# Reading a minibinder interface on a HAD-family sugar phosphatase

The surface this binder covers is mostly helical, a mixture of charged, polar and hydrophobic side chains with a few loop residues alongside. It belongs to a predicted sugar phosphatase of the HAD family from Lacticaseibacillus.

Target sequence: MTGLIFDFNGTLFADADKQEIAWRQFAQNYAKKELSDQEFDDHVHGQNAELTLNYLFERVLSQKEIDEFSEQKEVIYRELCVSDAKNFHLLRGAPAFLDELQARHVPMTIATASAQKNVEFFFDAFNLTKWFNIEDVVFDDGTMKSKPDPDPFLKAAAKLHLPSSNTIIFEDSPSGFAAAEAAGAKRIVGIVTGNRSTLEADSRLDLILDDYQKLSGRMIDQLLY

Starting minibinder, 84 residues: LREELDAKRRELRKYADKGLTDDDRAAAYVIYVRVERKESEAMKSAHGNGGPSEDDVRAVRAEVREAIRQIDAIIRRARRAAAR

Structure prediction before any mutation:
Amino acid sequence: MTGLIFDFNGTLFADADKQEIAWRQFAQNYAKKELSDQEFDDHVHGQNAELTLNYLFERVLSQKEIDEFSEQKEVIYRELCVSDAKNFHLLRGAPAFLDELQARHVPMTIATASAQKNVEFFFDAFNLTKWFNIEDVVFDDGTMKSKPDPDPFLKAAAKLHLPSSNTIIFEDSPSGFAAAEAAGAKRIVGIVTGNRSTLEADSRLDLILDDYQKLSGRMIDQLLY
Amino acid sequence: LREELDAKRRELRKYADKGLTDDDRAAAYVIYVRVERKESEAMKSAHGNGGPSEDDVRAVRAEVREAIRQIDAIIRRARRAAAR
């Protein structure tokens, strides 16, 4: 039996613009720092929140400070999402794809670096209970090792009661692809969120998609079997 | 007060597949985001100053009370629709 594991940010929901604006607003409002594009690329883009926050405040923060400041950034992020209702939706074709997986009784879950409050927000906003059980979602509860460590995907496979070698993992980032490979995934599907050529050069990927619109019938059969 | 709002959020989720309209779903998560924003504004003004002011606390409590009323109305609509 094959199960599917989805990353969320950049994989089911395109949010890179919101994430960047949220970090820039947070930096200005809480650290009094206007990030240059170079600083953003070097210290924010692709970094975990701890590294970014330590950079912004120019010291090593306690875990409590990291948790509190991270939540303040996420409050900005969630408001940006709801304020842009036109763009606040799952990637095109994702609902239809998830409907078909559900109709086929394919086990599926989410493994995300997002904290619990963002997971709850996404479940409310996108009605994810239609397809997913929130208790099966792997999220950052403070105990999860970060990608490229396979830990998030190993935990997600365990939630599905499957060996990770029987899972297909959907991701959009190089660290996510590395984590999926290290987990021993059956297949790795890359979702294009910006630079397609980077994904095309990545030999770990079995399939590259711009979105979910082309995943139907025969293509789903080929993916699963 | 905030615990009551969180419990209402969990109760509302029971109607996600039946009774809850898309408009009411959107209204509900906007309400939650507004409460979080108001709380964040109170915490930001208190940062490094020893705590939020009485006016900030009052504003947050008022926002939470209003959110509870609005979510209750949404829950009641969803419950009636689901019973059909």

All structures and rankings here come from a computer's assessment of the interface, so they predict binding and do not measure it.

At the start, the binder's first helix presents Arg9 and Arg13 to target Asp124. Its second helix runs across the site, from Arg25 beside target Asn127 to Lys44 beside target Tyr30. Each candidate is built from the working design, the best so far, and compared with it. Mutations are always in the binder and carry forward only when the candidate ranks better.

## Around target Asp124 and Asn127

The first candidate combines Arg13→Asn in the first helix with Arg25→His in the second, and it ranks far worse. In the starting design, Arg13 forms a salt bridge with target Asp124 and Arg25 rests against target Asn127. The candidate cannot be placed reliably on the target, so its contacts are unknown. Losing two long, positive side chains near an aspartate is a plausible cause, but their shares cannot be separated.

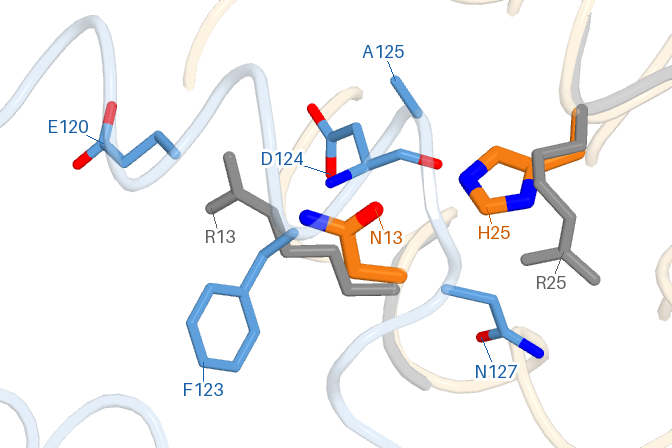
Arg13→Asn and Arg25→His are laid onto the earlier design's pose near target Glu120, Phe123, Asp124, Ala125 and Asn127, with old side chains gray, new ones orange and target residues blue. Here and below, any dashes link polar atoms that lie close in one sampled model; the discussion ignores those that don't recur across predictions.

Ala16→Ser, in the loop between those helices, leaves the ranking about the same. Both side chains only graze target Asn127 and Thr129, so the added hydroxyl apparently finds little to do. Alanine stays.

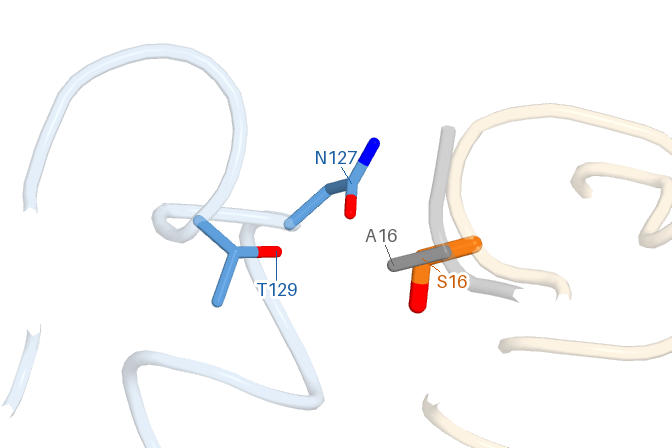
Ala16→Ser is shown beside target Asn127 and Thr129.

With Arg13→Ser and Ala16→Gly together, the design ranks far worse and has no dependable placement. Serine cannot reproduce the salt bridge to target Asp124, while glycine may loosen a loop that has little target contact. Either could contribute, and both are dropped.

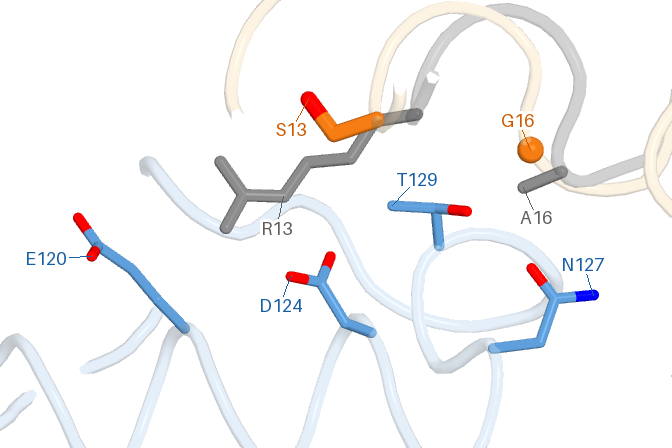
Arg13→Ser and Ala16→Gly appear with target Glu120, Asp124, Asn127 and Thr129.

## Along the second helix

Arg37→His ranks level with the working design and is not kept. Arginine lies against target Glu79 and forms a salt bridge with it. Histidine keeps the packing and offers a hydrogen bond, which seems an adequate substitute here.

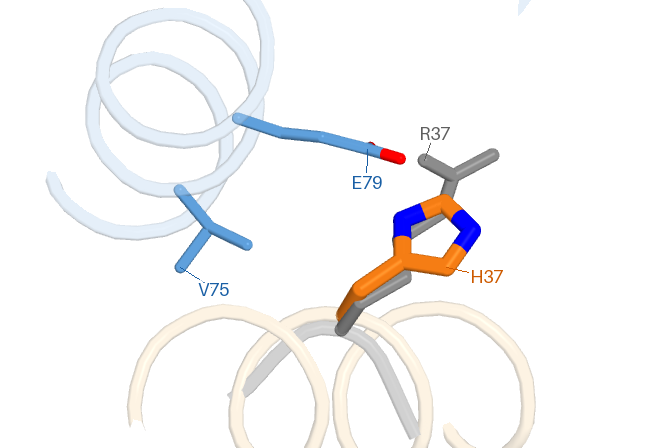
Arg37→His is drawn with target Val75 and Glu79.

Farther along the helix, Met43→Phe ranks far better. Methionine has no steady contact with the target, whereas phenylalanine settles against target Tyr30, Glu68, Phe69 and Gln72. Its broad, rigid ring probably suits the two aromatic neighbours and the aliphatic portions of the polar ones. Binder Val33 loses its contact with target Arg78 in the process. This candidate becomes the working design.

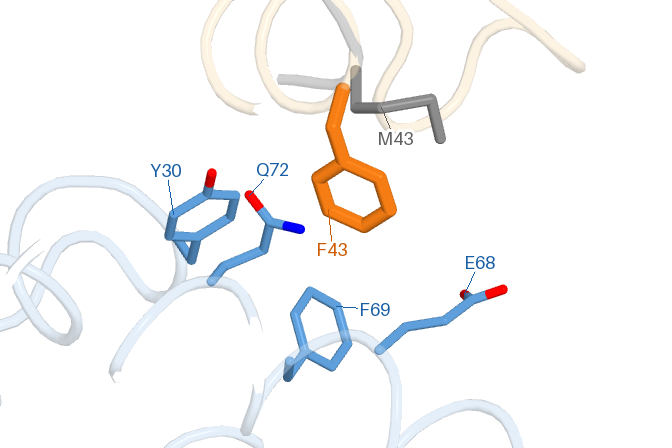
Met43→Phe is shown among target Tyr30, Glu68, Phe69 and Gln72.

One turn onward, His47→Val makes no appreciable difference. Histidine touches target Phe69, and the shorter valine has no lasting partner, which suggests that this contact adds little. His47 remains.

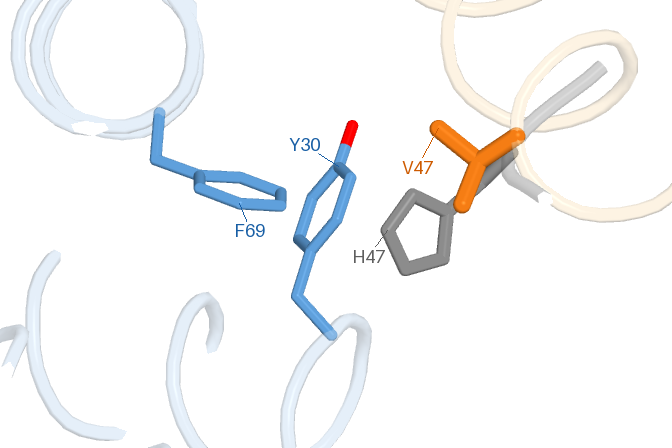
His47→Val appears beside target Tyr30 and Phe69.

## The acidic and aromatic ends of the site

Pairing Arg13→Gln with His47→Trp gives about the same ranking. Arg13 bridges to target Asp124 and leans on target Thr129, while glutamine only brushes the aspartate. At the other end, tryptophan reaches target Tyr30 as well as Phe69. Binder Val30 and Val33 also gain contacts with target Val82 and Arg78, respectively. The extra packing may offset the lost bridge, or Arg13 may matter less once Phe43 is present. Neither mutation carries forward.

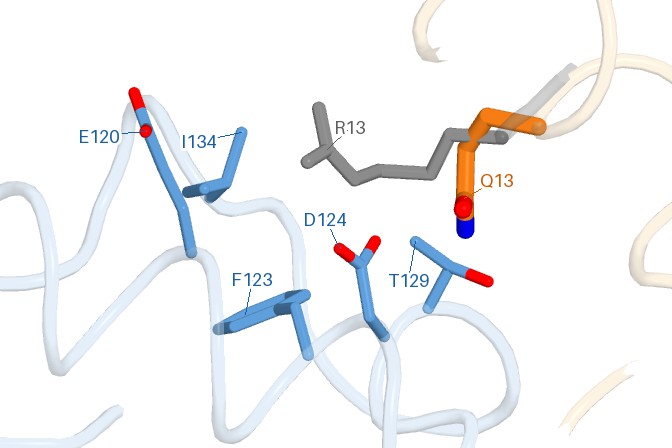
Arg13→Gln is drawn with target Glu120, Phe123, Asp124, Thr129 and Ile134.

The candidate carrying Arg13→Tyr and Phe43→Gln ranks far worse, and its position on the target is uncertain. It gives up both a charge facing target Asp124 and the ring facing target Tyr30 and Phe69. Disturbing both ends at once may be too much, though the cost of each mutation is unknown.

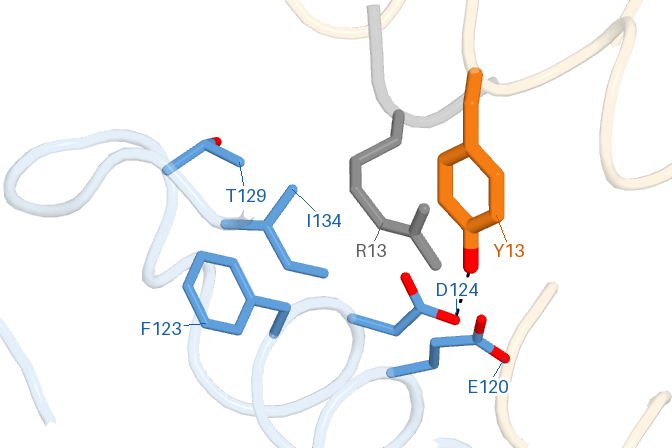
Arg13→Tyr is shown near target Glu120, Phe123, Asp124, Thr129 and Ile134.

## Charged side chains on both helices

On its own, Arg25→Thr ranks worse. In the working design, this arginine lies against target Asp124 and Asn127 and donates a hydrogen bond to the backbone of target Ala125. Threonine scarcely reaches any of them, so length probably matters. Packing also thins along the second helix, where binder Tyr29, Val33 and Ser40 lose target Asp124, Phe121 and Val75, respectively.

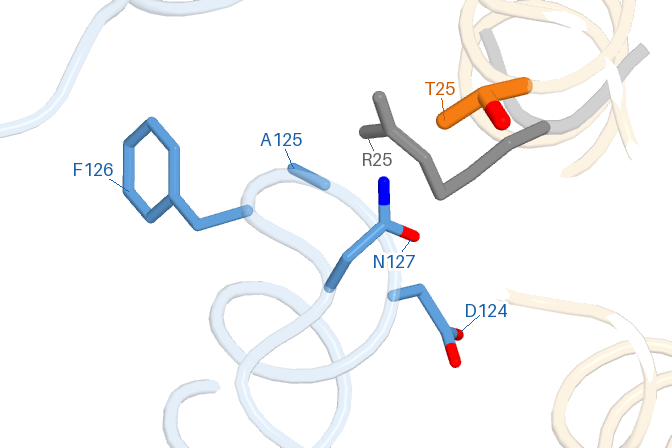
Arg25→Thr appears with target Asp124, Ala125, Phe126 and Asn127.

In the first helix, Arg9→Met ranks far worse. Arg9 forms salt bridges with target Glu120 and Asp124, while methionine holds no steady contact. Binder Tyr29 and Val33 lose some packing too, although Ser40 gains a hydrogen bond to target Tyr30. Since methionine is also long and flexible, the missing charge is the likely explanation.

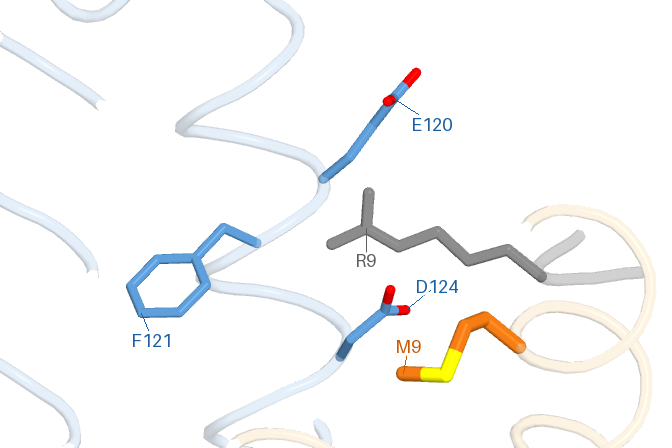
Arg9→Met is drawn beside target Glu120, Phe121 and Asp124.

Glu36→Leu, midway along the second helix, also produces a far worse ranking. Glutamate touches target Val75 and pairs with target Arg78, despite sitting near the like charge of target Glu71. No trustworthy arrangement emerges for the leucine candidate. The salt bridge is presumably worth more than any relief from repulsion, and Glu36 stays.

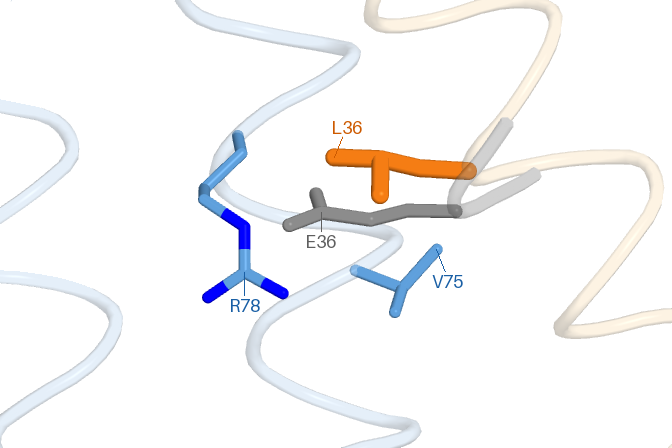
Glu36→Leu is shown with target Val75 and Arg78.

Back in the first helix, Arg9→Leu ranks far worse. Like methionine, leucine loses the bridges to target Glu120 and Asp124 and finds no stable partner. Contacts shift elsewhere: binder Glu36 gains a bridge to target Lys117, for example, while binder Arg25 loses its hydrogen bond to the target backbone. Both hydrophobic replacements point to a need for positive charge at position 9.

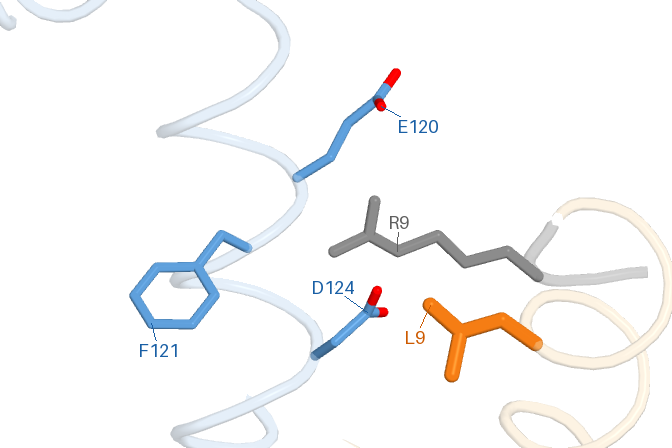
Arg9→Leu appears near target Glu120, Phe121 and Asp124.

## The connecting loop

Asp17→Arg reverses a charge in the loop and ranks better. Aspartate only skims target Thr129 and Lys130. Arginine hydrogen-bonds to the backbone of both and rests against the threonine. The likely advantage is its reach and its ability to donate hydrogen bonds to backbone carbonyls. Arg17 joins Phe43 in the working design.

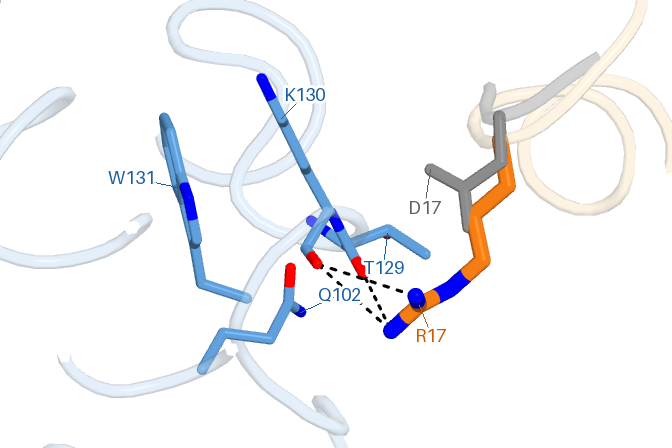
Asp17→Arg is drawn with target Gln102, Thr129, Lys130 and Trp131.

## Near target Phe121 and Lys32

Two mutations in the second helix, Tyr29→Val and Gly48→Glu, together rank better. Tyrosine contacts target Val82, Phe88, Asp124 and Ala125. The smaller valine keeps the last two and adds target Phe121. Glycine has no steady partner, whereas glutamate forms a salt bridge with target Lys32 and generally suits a helix better.

Elsewhere, binder His47 gains contact with target Tyr30, binder Val33 loses target Val82, and binder Lys44 comes near the like charge of target Lys32. The improvement could come from the new bridge, the repacking or both, since neither mutation is tested alone. Both carry forward.

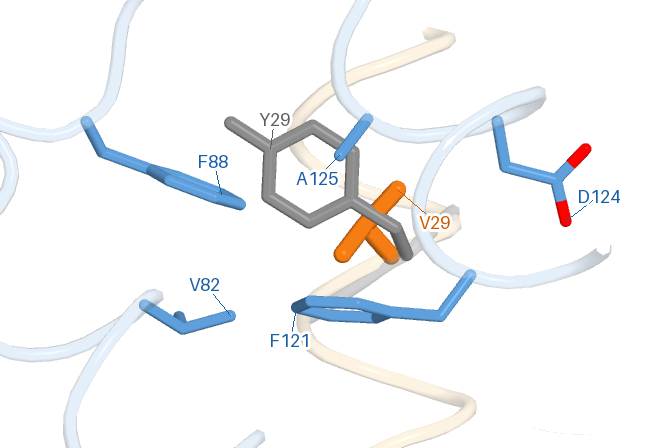
Tyr29→Val is shown among target Val82, Phe88, Phe121, Asp124 and Ala125.

Lys44→Arg, on the same helix, leaves the ranking essentially unchanged. Both side chains lie against target Asn29 and Tyr30, and both hold a positive charge near target Lys32. Arginine adds a hydrogen bond to target Asn29 without evident benefit, so lysine stays.

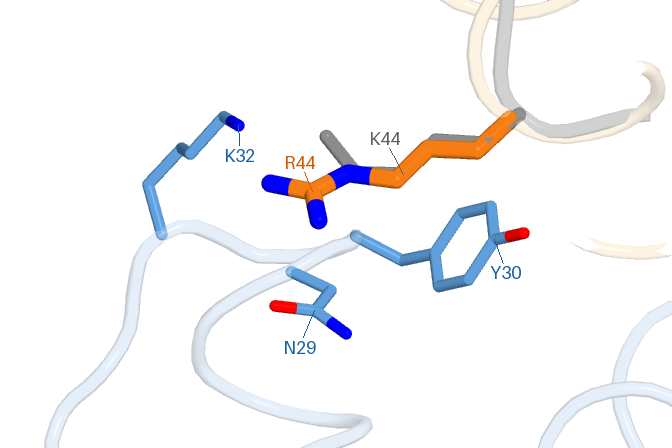
Lys44→Arg appears beside target Asn29, Tyr30 and Lys32.

## The interface as a whole

The best design carries Asp17→Arg, Tyr29→Val, Met43→Phe and Gly48→Glu. It ranks far better than the start, and its interface is predicted with confidence.

Final sequence: LREELDAKRRELRKYARKGLTDDDRAAAVVIYVRVERKESEAFKSAHENGGPSEDDVRAVRAEVREAIRQIDAIIRRARRAAAR

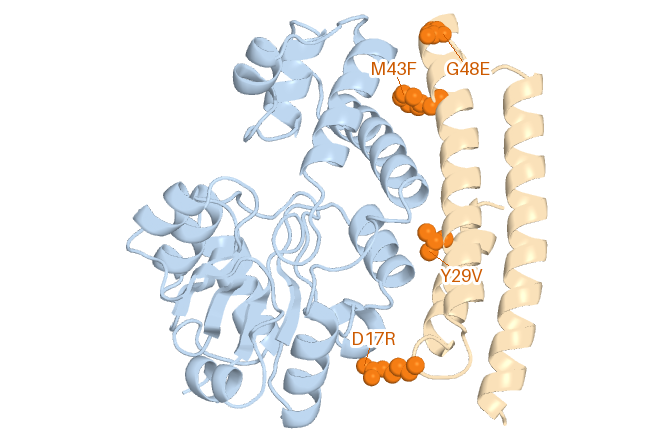
The whole final complex shows the target in pale blue and the binder in pale orange, with side chains that differ from the start as orange spheres.

The predictions favor a binder that holds both ends of this site and pairs a charge in the middle. At the acidic end, they favor arginine at binder position 9, facing target Asp124, and arginines at 17 and 25, long enough to reach the target backbone. Arg13 is prudent to keep, although it is never changed alone and one candidate tolerates its loss. In the middle, they favor glutamate at 36 opposite target Arg78. At the aromatic end, they favor phenylalanine at 43 against target Tyr30 and Phe69. Valine at 29 and glutamate at 48 are supported only as a pair.

Binder positions 16, 37, 44 and 47 tolerate the single substitutions tried. The changes to avoid, for predicted binding, are replacing the salt-bridging side chains at 9 or 36 with hydrophobic ones, shortening the side chain at 25, and giving up the aromatic ring at 43.